Target, small ribosomal subunit protein bS20 from unclassified Candidatus Dependentiae: MANTKSAKKNIRKSEQRRLVNASRRTAVKTSIKKVNVALEAGATKEVAEQLLRTVSAELGRAKSKGTIHRNAAARRMSRLAKKVAGAYATK

Starting nanobody: EVQLQESGGGLVQAGGSLRLSCAASGSGSSFYFKGWYRQAPGKQREVVAVIFDDGLTGYVDSVKGRFTISRDNAKNTVYLQMNSLKPEDTAVYYCNVRRDSESGWNEWGKGTLVTVSS

Predicted complex (target, then binder):
Amino acid sequence: MANTKSAKKNIRKSEQRRLVNASRRTAVKTSIKKVNVALEAGATKEVAEQLLRTVSAELGRAKSKGTIHRNAAARRMSRLAKKVAGAYATK
Amino acid sequence: EVQLQESGGGLVQAGGSLRLSCAASGSGSSFYFKGWYRQAPGKQREVVAVIFDDGLTGYVDSVKGRFTISRDNAKNTVYLQMNSLKPEDTAVYYCNVRRDSESGWNEWGKGTLVTVSS
């Protein structure tokens, strides 16, 4: 990558995209953190599910903008959804 | 260092109202999470209401429709309006804030007592 002139030229364009992608990755991280905090704080199922929808939206934006691969987005969403379902399951 | 000061607790008859405040002082950090918790005698501390930096709120089922959480970010203050109070709401109420800049960091107030008499 750093070994080719094509890769180095793309690094300048990638720098602008890197800043935008970092912002999107931060938004994804923050939305997931809010779900985890809601579970820890004992918020209602309704609130946790609303936060999950926000995670889904942020992952969708990151996927469509190329920040994250669709399979990685799906895996993160599936893991988080299972965690929420487990927190509110009837014992 | 962040310091939390709760106020507004007291003795009130069932059906009455109280408004709790929790002002944060110290460093000018923003908080992504603010919450009210309560602990009744002999019980574990439980969440009452939460508010996130985007304005999303959540409530425990027993207080929905009666309690409202709100905030003033310029003052780093979170409020809990408690209406239609019941004896079951008697507890020490604590505020909690969490800062995005440190993993796991959060701070608790010292608590304010709310007593609801029948």

The site is a largely helical surface of the target, where nonpolar V37, A38, A41, V47 and L51 lie among charged K33, K34 and E40, with a short loop at G42 to T44. The nanobody meets it with all three CDR loops and part of its framework. Residues are numbered sequentially along each chain, not by an antibody scheme. All structures and outcomes here are computed predictions, untested by experiment.

## Round 1

D54A+G58Y reduces predicted binding and is dropped. In CDR2, D54 has no stable contact and G58 only grazes target V47. The variant has no reliable pose. Tyrosine may be too bulky here, but the two effects cannot be separated.

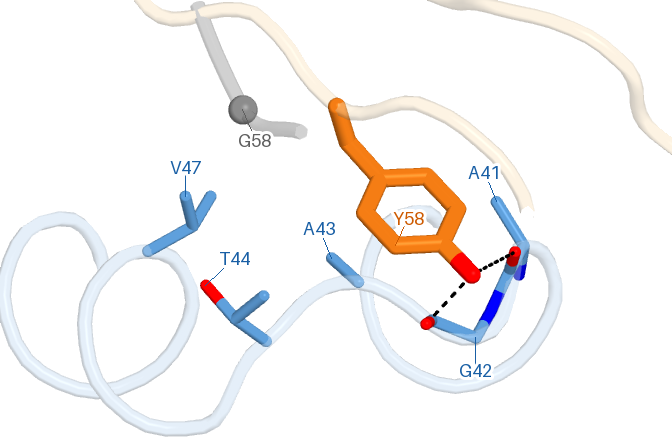
G58Y near target A41 to T44 and V47, with the old side chain gray, the new one orange and target residues blue. These views use one predicted model apiece and draw its polar contacts as dashes; some don't hold up in repeat predictions, and the text doesn't count them.

## Round 2

Y32F improves predicted binding and becomes the working design. The CDR1 tyrosine rests against target K33 and V37, while phenylalanine also reaches T30 and K34. Removing the hydroxyl probably lets the ring settle among the nonpolar parts of these side chains. Framework Y37 gains a hydrogen bond to the target's A41 backbone, although CDR3's R98 loses its salt bridge to target E40.

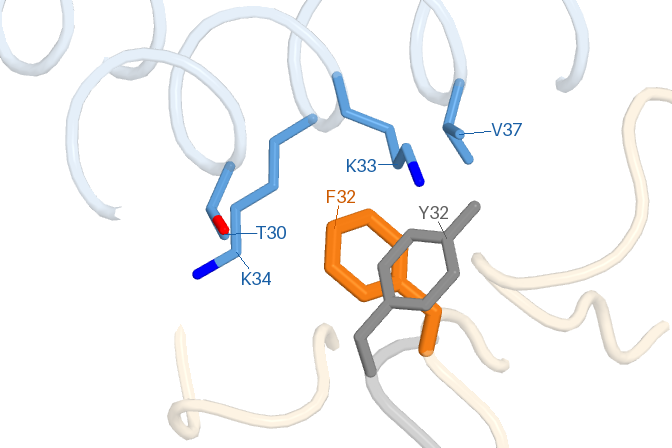
Y32F with target T30, K33, K34 and V37.

## Round 3

F33I+D100Y gives a much poorer predicted binder and is discarded. In the working design, CDR1's F33 covers target V37 and A41, and CDR3's D100 lies against target K33. Removing both a ring from a nonpolar patch and an acid from beside a lysine leaves no dependable pose.

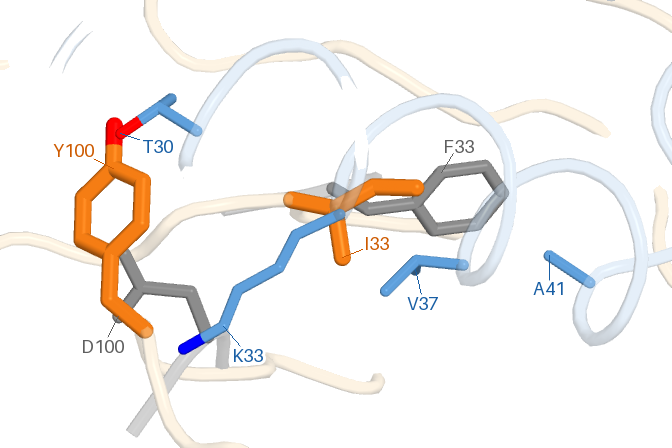
F33I+D100Y with target T30, K33, V37 and A41.

## Round 4

With F32Y+F33I, predicted binding falls sharply, and the pair is rejected. Again no pose is convincing. This variant is simply the starting nanobody, which has a defined interface, plus F33I. That implicates isoleucine, which probably cannot cover target V37 and A41 as the flat ring does.

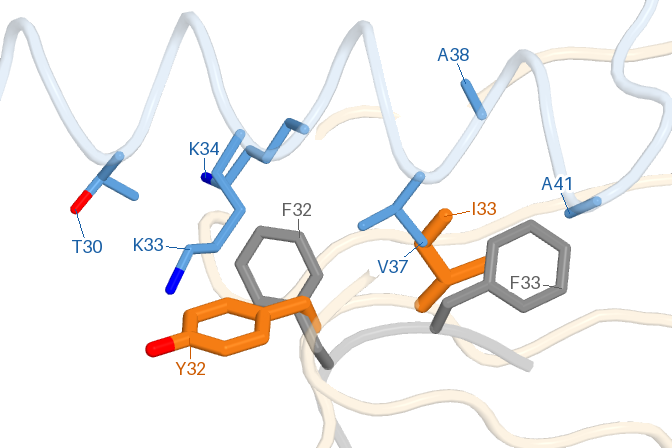
F32Y+F33I with target T30, K33, K34, V37, A38 and A41.

## Round 5

R98V is predicted to be deleterious, so arginine stays. Its long side chain reaches target A41, whereas valine only brushes target K33 and V37. Binder W105 gains contact with V37, but binder Y37 loses its hydrogen bond. Reach seems to matter at this CDR3 position.

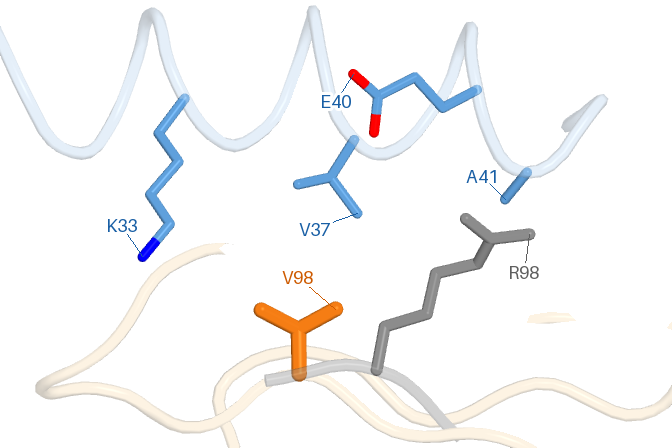
R98V with target K33, V37, E40 and A41.

## Round 6

K34T, in the binder's CDR1, leaves predicted binding unchanged and is not retained. Neither lysine nor threonine engages the target steadily, which fits the neutral result.

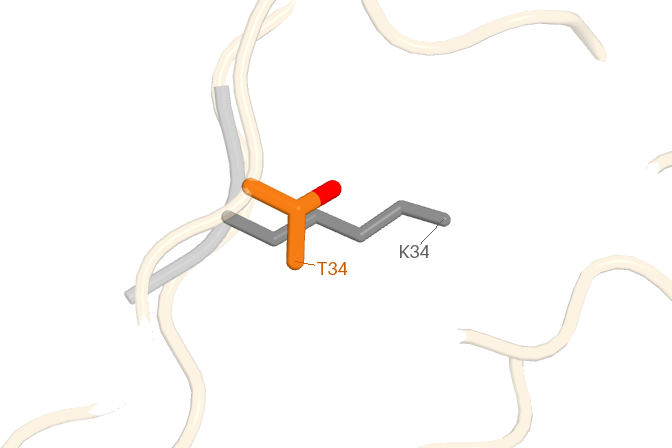
Binder K34T, with no target residue close enough to draw.

## Round 7

D53S is predicted to be neutral, and the working design stands. Serine gives up the CDR2 salt bridge to target K34, and some nearby packing is lost. New contacts may compensate, including a salt bridge from binder D100 to target K33 and a backbone hydrogen bond from binder T57 to target Q50.

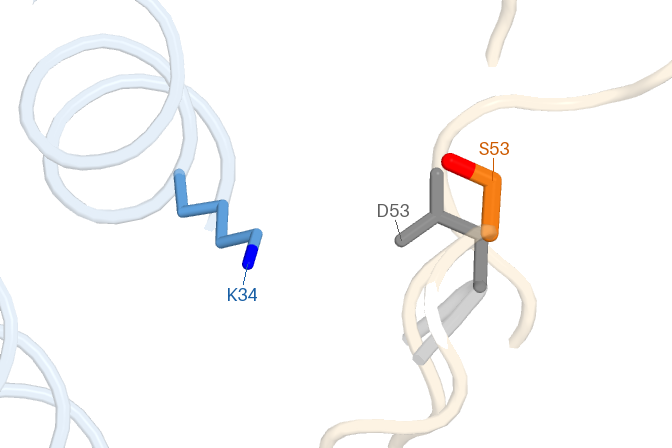
D53S with target K34.

## Round 8

S103T makes no appreciable difference to predicted binding and is set aside. Neither residue at this CDR3 position holds a target contact. Elsewhere, binder D100 gains a salt bridge to target K33, while binder F32 leaves target T30.

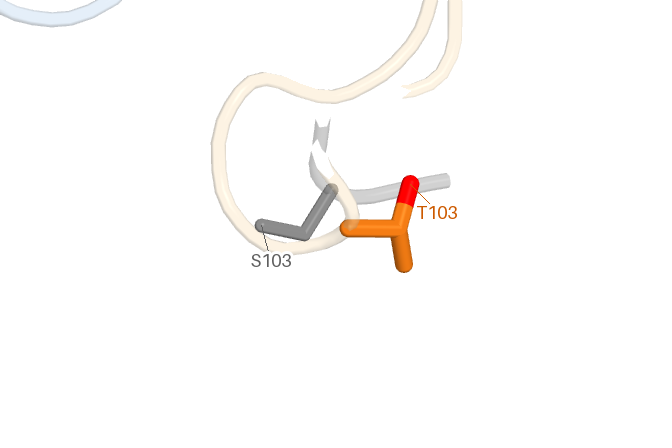
S103T, with no target residue within drawing range.

## Round 9

F52Y+L56G greatly reduces predicted binding and is abandoned. These CDR2 residues share target L51, with F52 also meeting target K34 and A38, and L56 meeting target Q50. The variant lacks a reliable pose. A hydroxyl in a nonpolar contact or the loss of leucine's side chain could each be responsible.

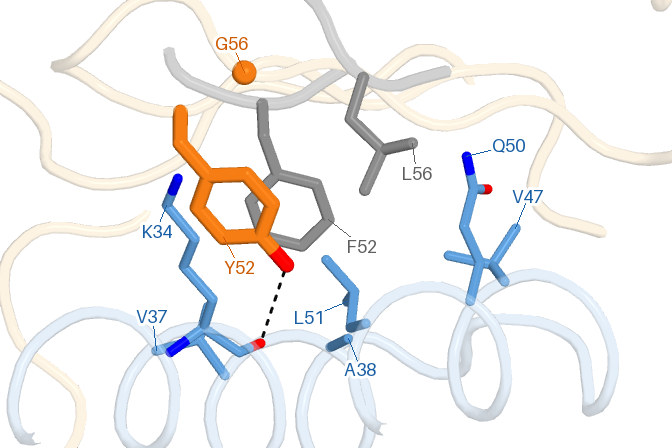
F52Y+L56G with target K34, V37, A38, V47, Q50 and L51.

## Round 10

W105D yields a poorer predicted binder, so tryptophan remains. Neither residue touches the target consistently, and binder R98 even regains its salt bridge to target E40. The contacts do not explain the loss, though tryptophan may help shape CDR3.

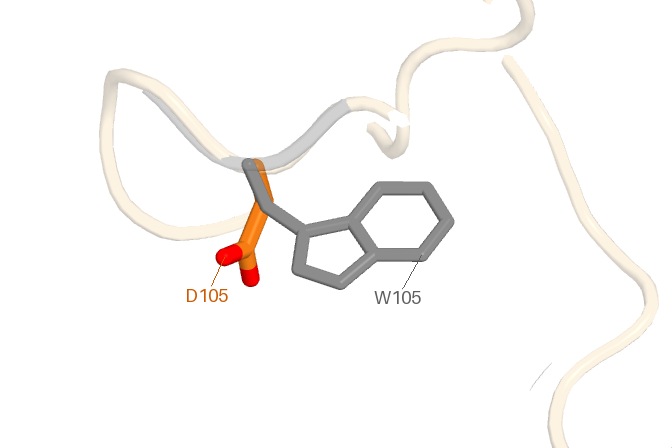
W105D, with the old binder laid onto the new pose and no target residue close enough to draw.

## Round 11

D100E is predicted to be beneficial and joins the working design. Aspartate only lies against target K33. Glutamate, one carbon longer, touches and hydrogen-bonds to target T30 and makes a backbone hydrogen bond with K33. The extra reach seems to reseat CDR3: binder R98 pairs with target E40, and binder W105 meets target V37 and hydrogen-bonds to E40. Binder Y37 loses its bond to target A41.

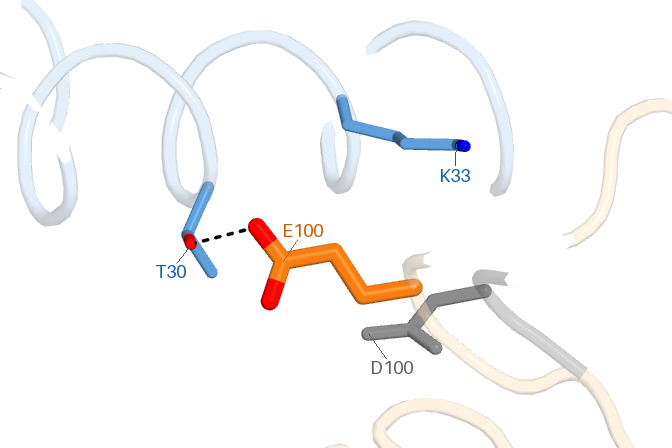
D100E with target T30 and K33.

## Round 12

Predicted binding is reduced by E100L+W105E, which is not kept. Leucine still meets target K33, but its side chain cannot hydrogen-bond to target T30. Glutamate at 105 retains none of tryptophan's contacts with target V37, E40 and A41. Either loss could account for the result.

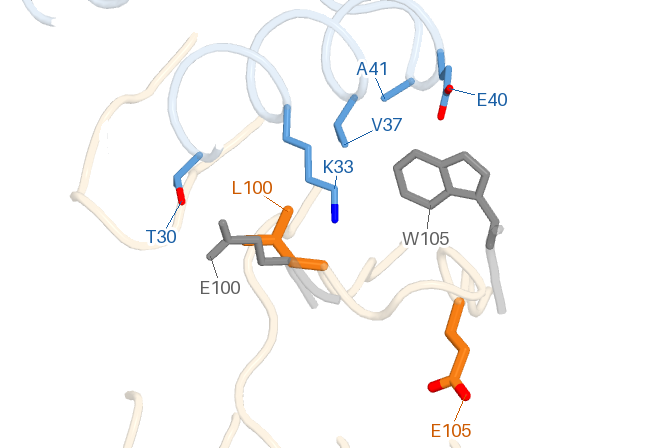
E100L+W105E with target T30, K33, V37, E40 and A41.

## Round 13

F52E+G58I is predicted to be strongly deleterious and goes no further. No trustworthy pose remains. The pair puts a charge where F52 meets target K34, A38 and L51, and a branched side chain beside target V47. Both changes could disturb this mostly nonpolar contact.

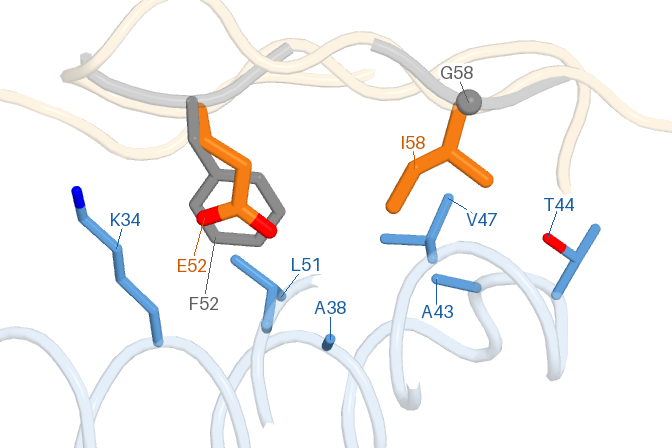
F52E+G58I laid onto the earlier design's pose, with target K34, A38, A43, T44, V47 and L51.

## Round 14

E100L+W105D makes a poorer predicted binder, leaving the working design as it is. Leucine touches target K33 without glutamate's hydrogen bonds, aspartate makes no lasting contact, and binder R98 loses its salt bridge to target E40. W105D is already unfavorable alone in round 10, so leucine's share is uncertain.

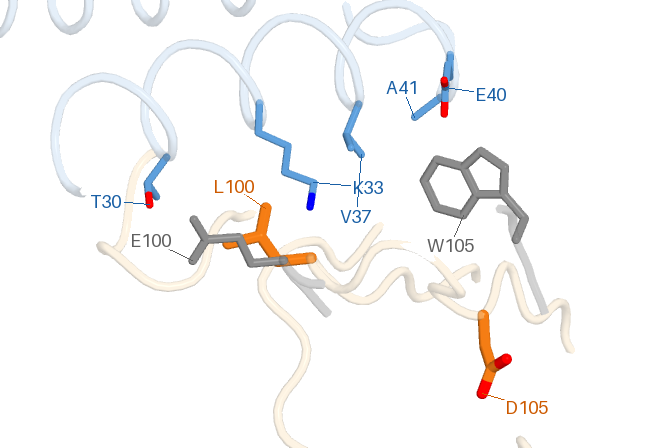
E100L+W105D with target T30, K33, V37, E40 and A41.

## Round 15

V50F lowers predicted binding and is turned down. This CDR2 valine touches target A43 and V47, and phenylalanine adds target A41. However, binder W105 loses its contacts with target V37 and E40, suggesting that the larger ring gains locally at the expense of CDR3.

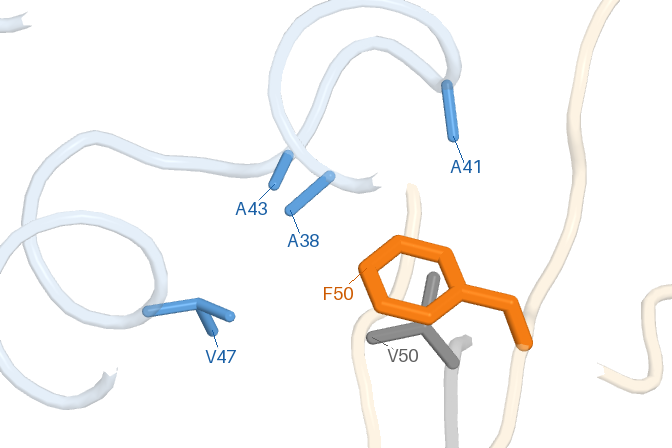
V50F with target A38, A41, A43 and V47.

## Round 16

G58A+S103T produces a better predicted binder, and both mutations are carried forward. Where glycine hardly reaches target V47, alanine rests against target Q50, and neighboring binder Y59 gains a backbone hydrogen bond to Q50. Binder Y37 recovers its bond to target A41, while D53 loses its salt bridge to target K34. T103 makes no steady contact and is neutral alone in round 8, so alanine is the likelier cause.

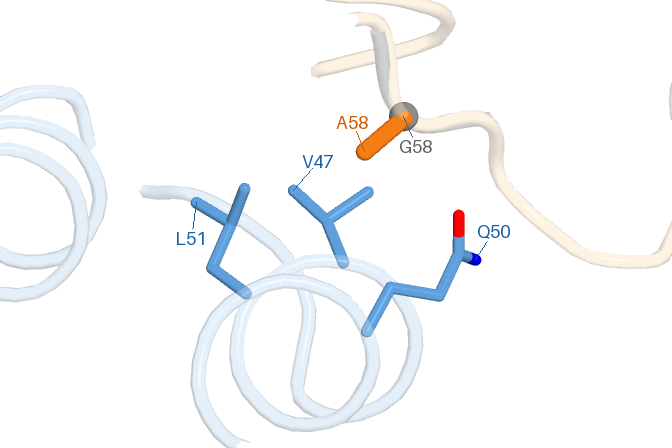
G58A with target V47, Q50 and L51, the old binder laid onto the new pose.

## Round 17

L56E+E102P improves predicted binding, and both enter the working design. Leucine lies against target K34 and L51. Glutamate keeps the L51 contact, forms a salt bridge with K34, and touches and hydrogen-bonds to target T54, suiting a spot where nonpolar and polar surfaces meet. Binder R98 and W105 lose their bonds to target E40. Position 102 makes no steady contact either way, but proline may stiffen CDR3, so neither mutation can take sole credit.

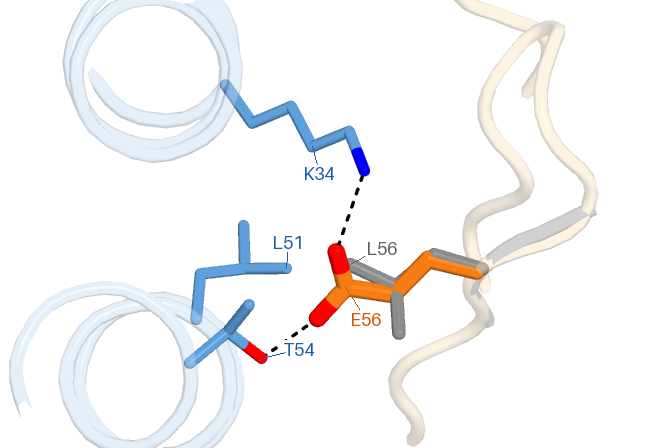
L56E with target K34, L51 and T54.

## Round 18

F32L sharply reduces predicted binding, so phenylalanine is retained. Leucine keeps target K33 and V37 but, like the original tyrosine, misses target K34. Hydrophobicity alone appears insufficient, and a broad, flat ring probably fits the lysine chains better.

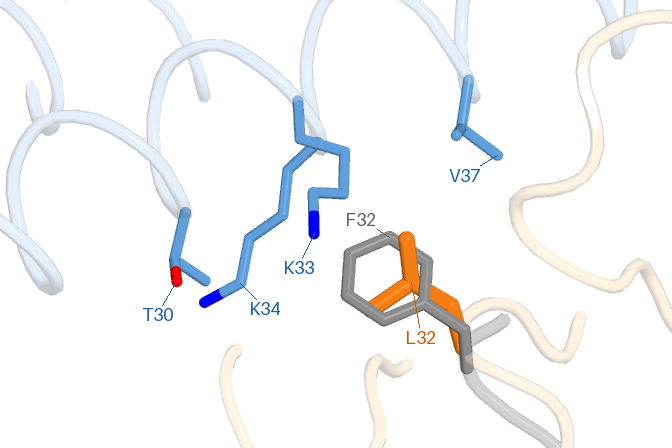
F32L with target T30, K33, K34 and V37.

## Round 19

F52V+E100I is a far poorer predicted binder and is rejected. Valine loses the ring's contacts with target K34 and L51. Isoleucine touches target K33 and K34 but cannot form the salt bridge that E100 makes with K33 in the working design. Both losses plausibly contribute.

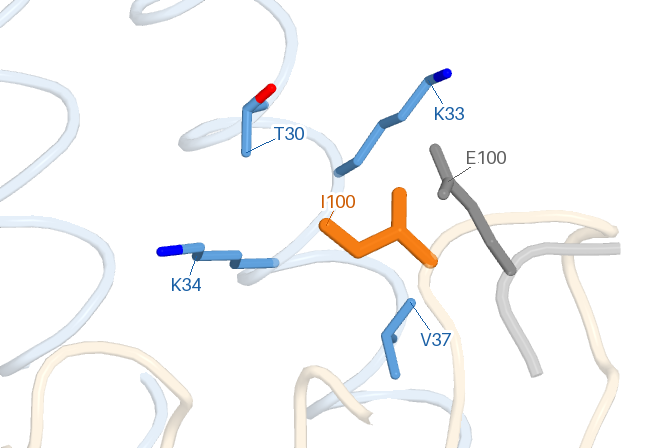
E100I with target T30, K33, K34 and V37.

## The final design

The best design is that of round 17, carrying Y32F+L56E+G58A+D100E+E102P+S103T. It is a far better predicted binder than the start, and its interface is modelled with confidence.

Final sequence: EVQLQESGGGLVQAGGSLRLSCAASGSGSSFFFKGWYRQAPGKQREVVAVIFDDGETAYVDSVKGRFTISRDNAKNTVYLQMNSLKPEDTAVYYCNVRRESPTGWNEWGKGTLVTVSS

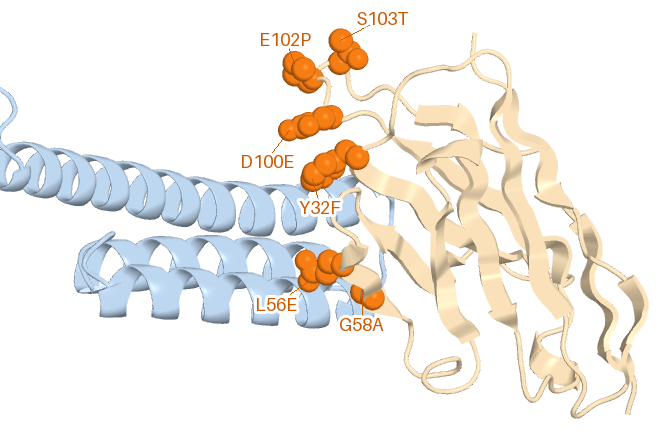
The final complex, with the target pale blue, the binder pale orange and side chains that differ from the start as orange spheres.

## What the target wants

The predictions favor three phenylalanines at the center of the interface: binder F32 against target K33, K34 and V37, F33 over V37 and A41, and F52 against K34 and L51. The evidence is most direct at 32. Every replacement of F52 fares badly, though always alongside another mutation.

Around these rings, they favor glutamates that reach the target's lysines, with binder E100 pairing with K33 and E56 with K34. Binder position 58 suits a small alanine against target V47, Q50 and L51, while the long R98 and framework Y37 engage target A41.

The predictions argue against shrinking the rings, enlarging binder V50 or shortening R98, and against an acid in place of W105, even where that tryptophan makes no steady contact. Bulky residues at 58 and nonpolar ones at 100 also look unfavorable, although they appear only in paired mutations.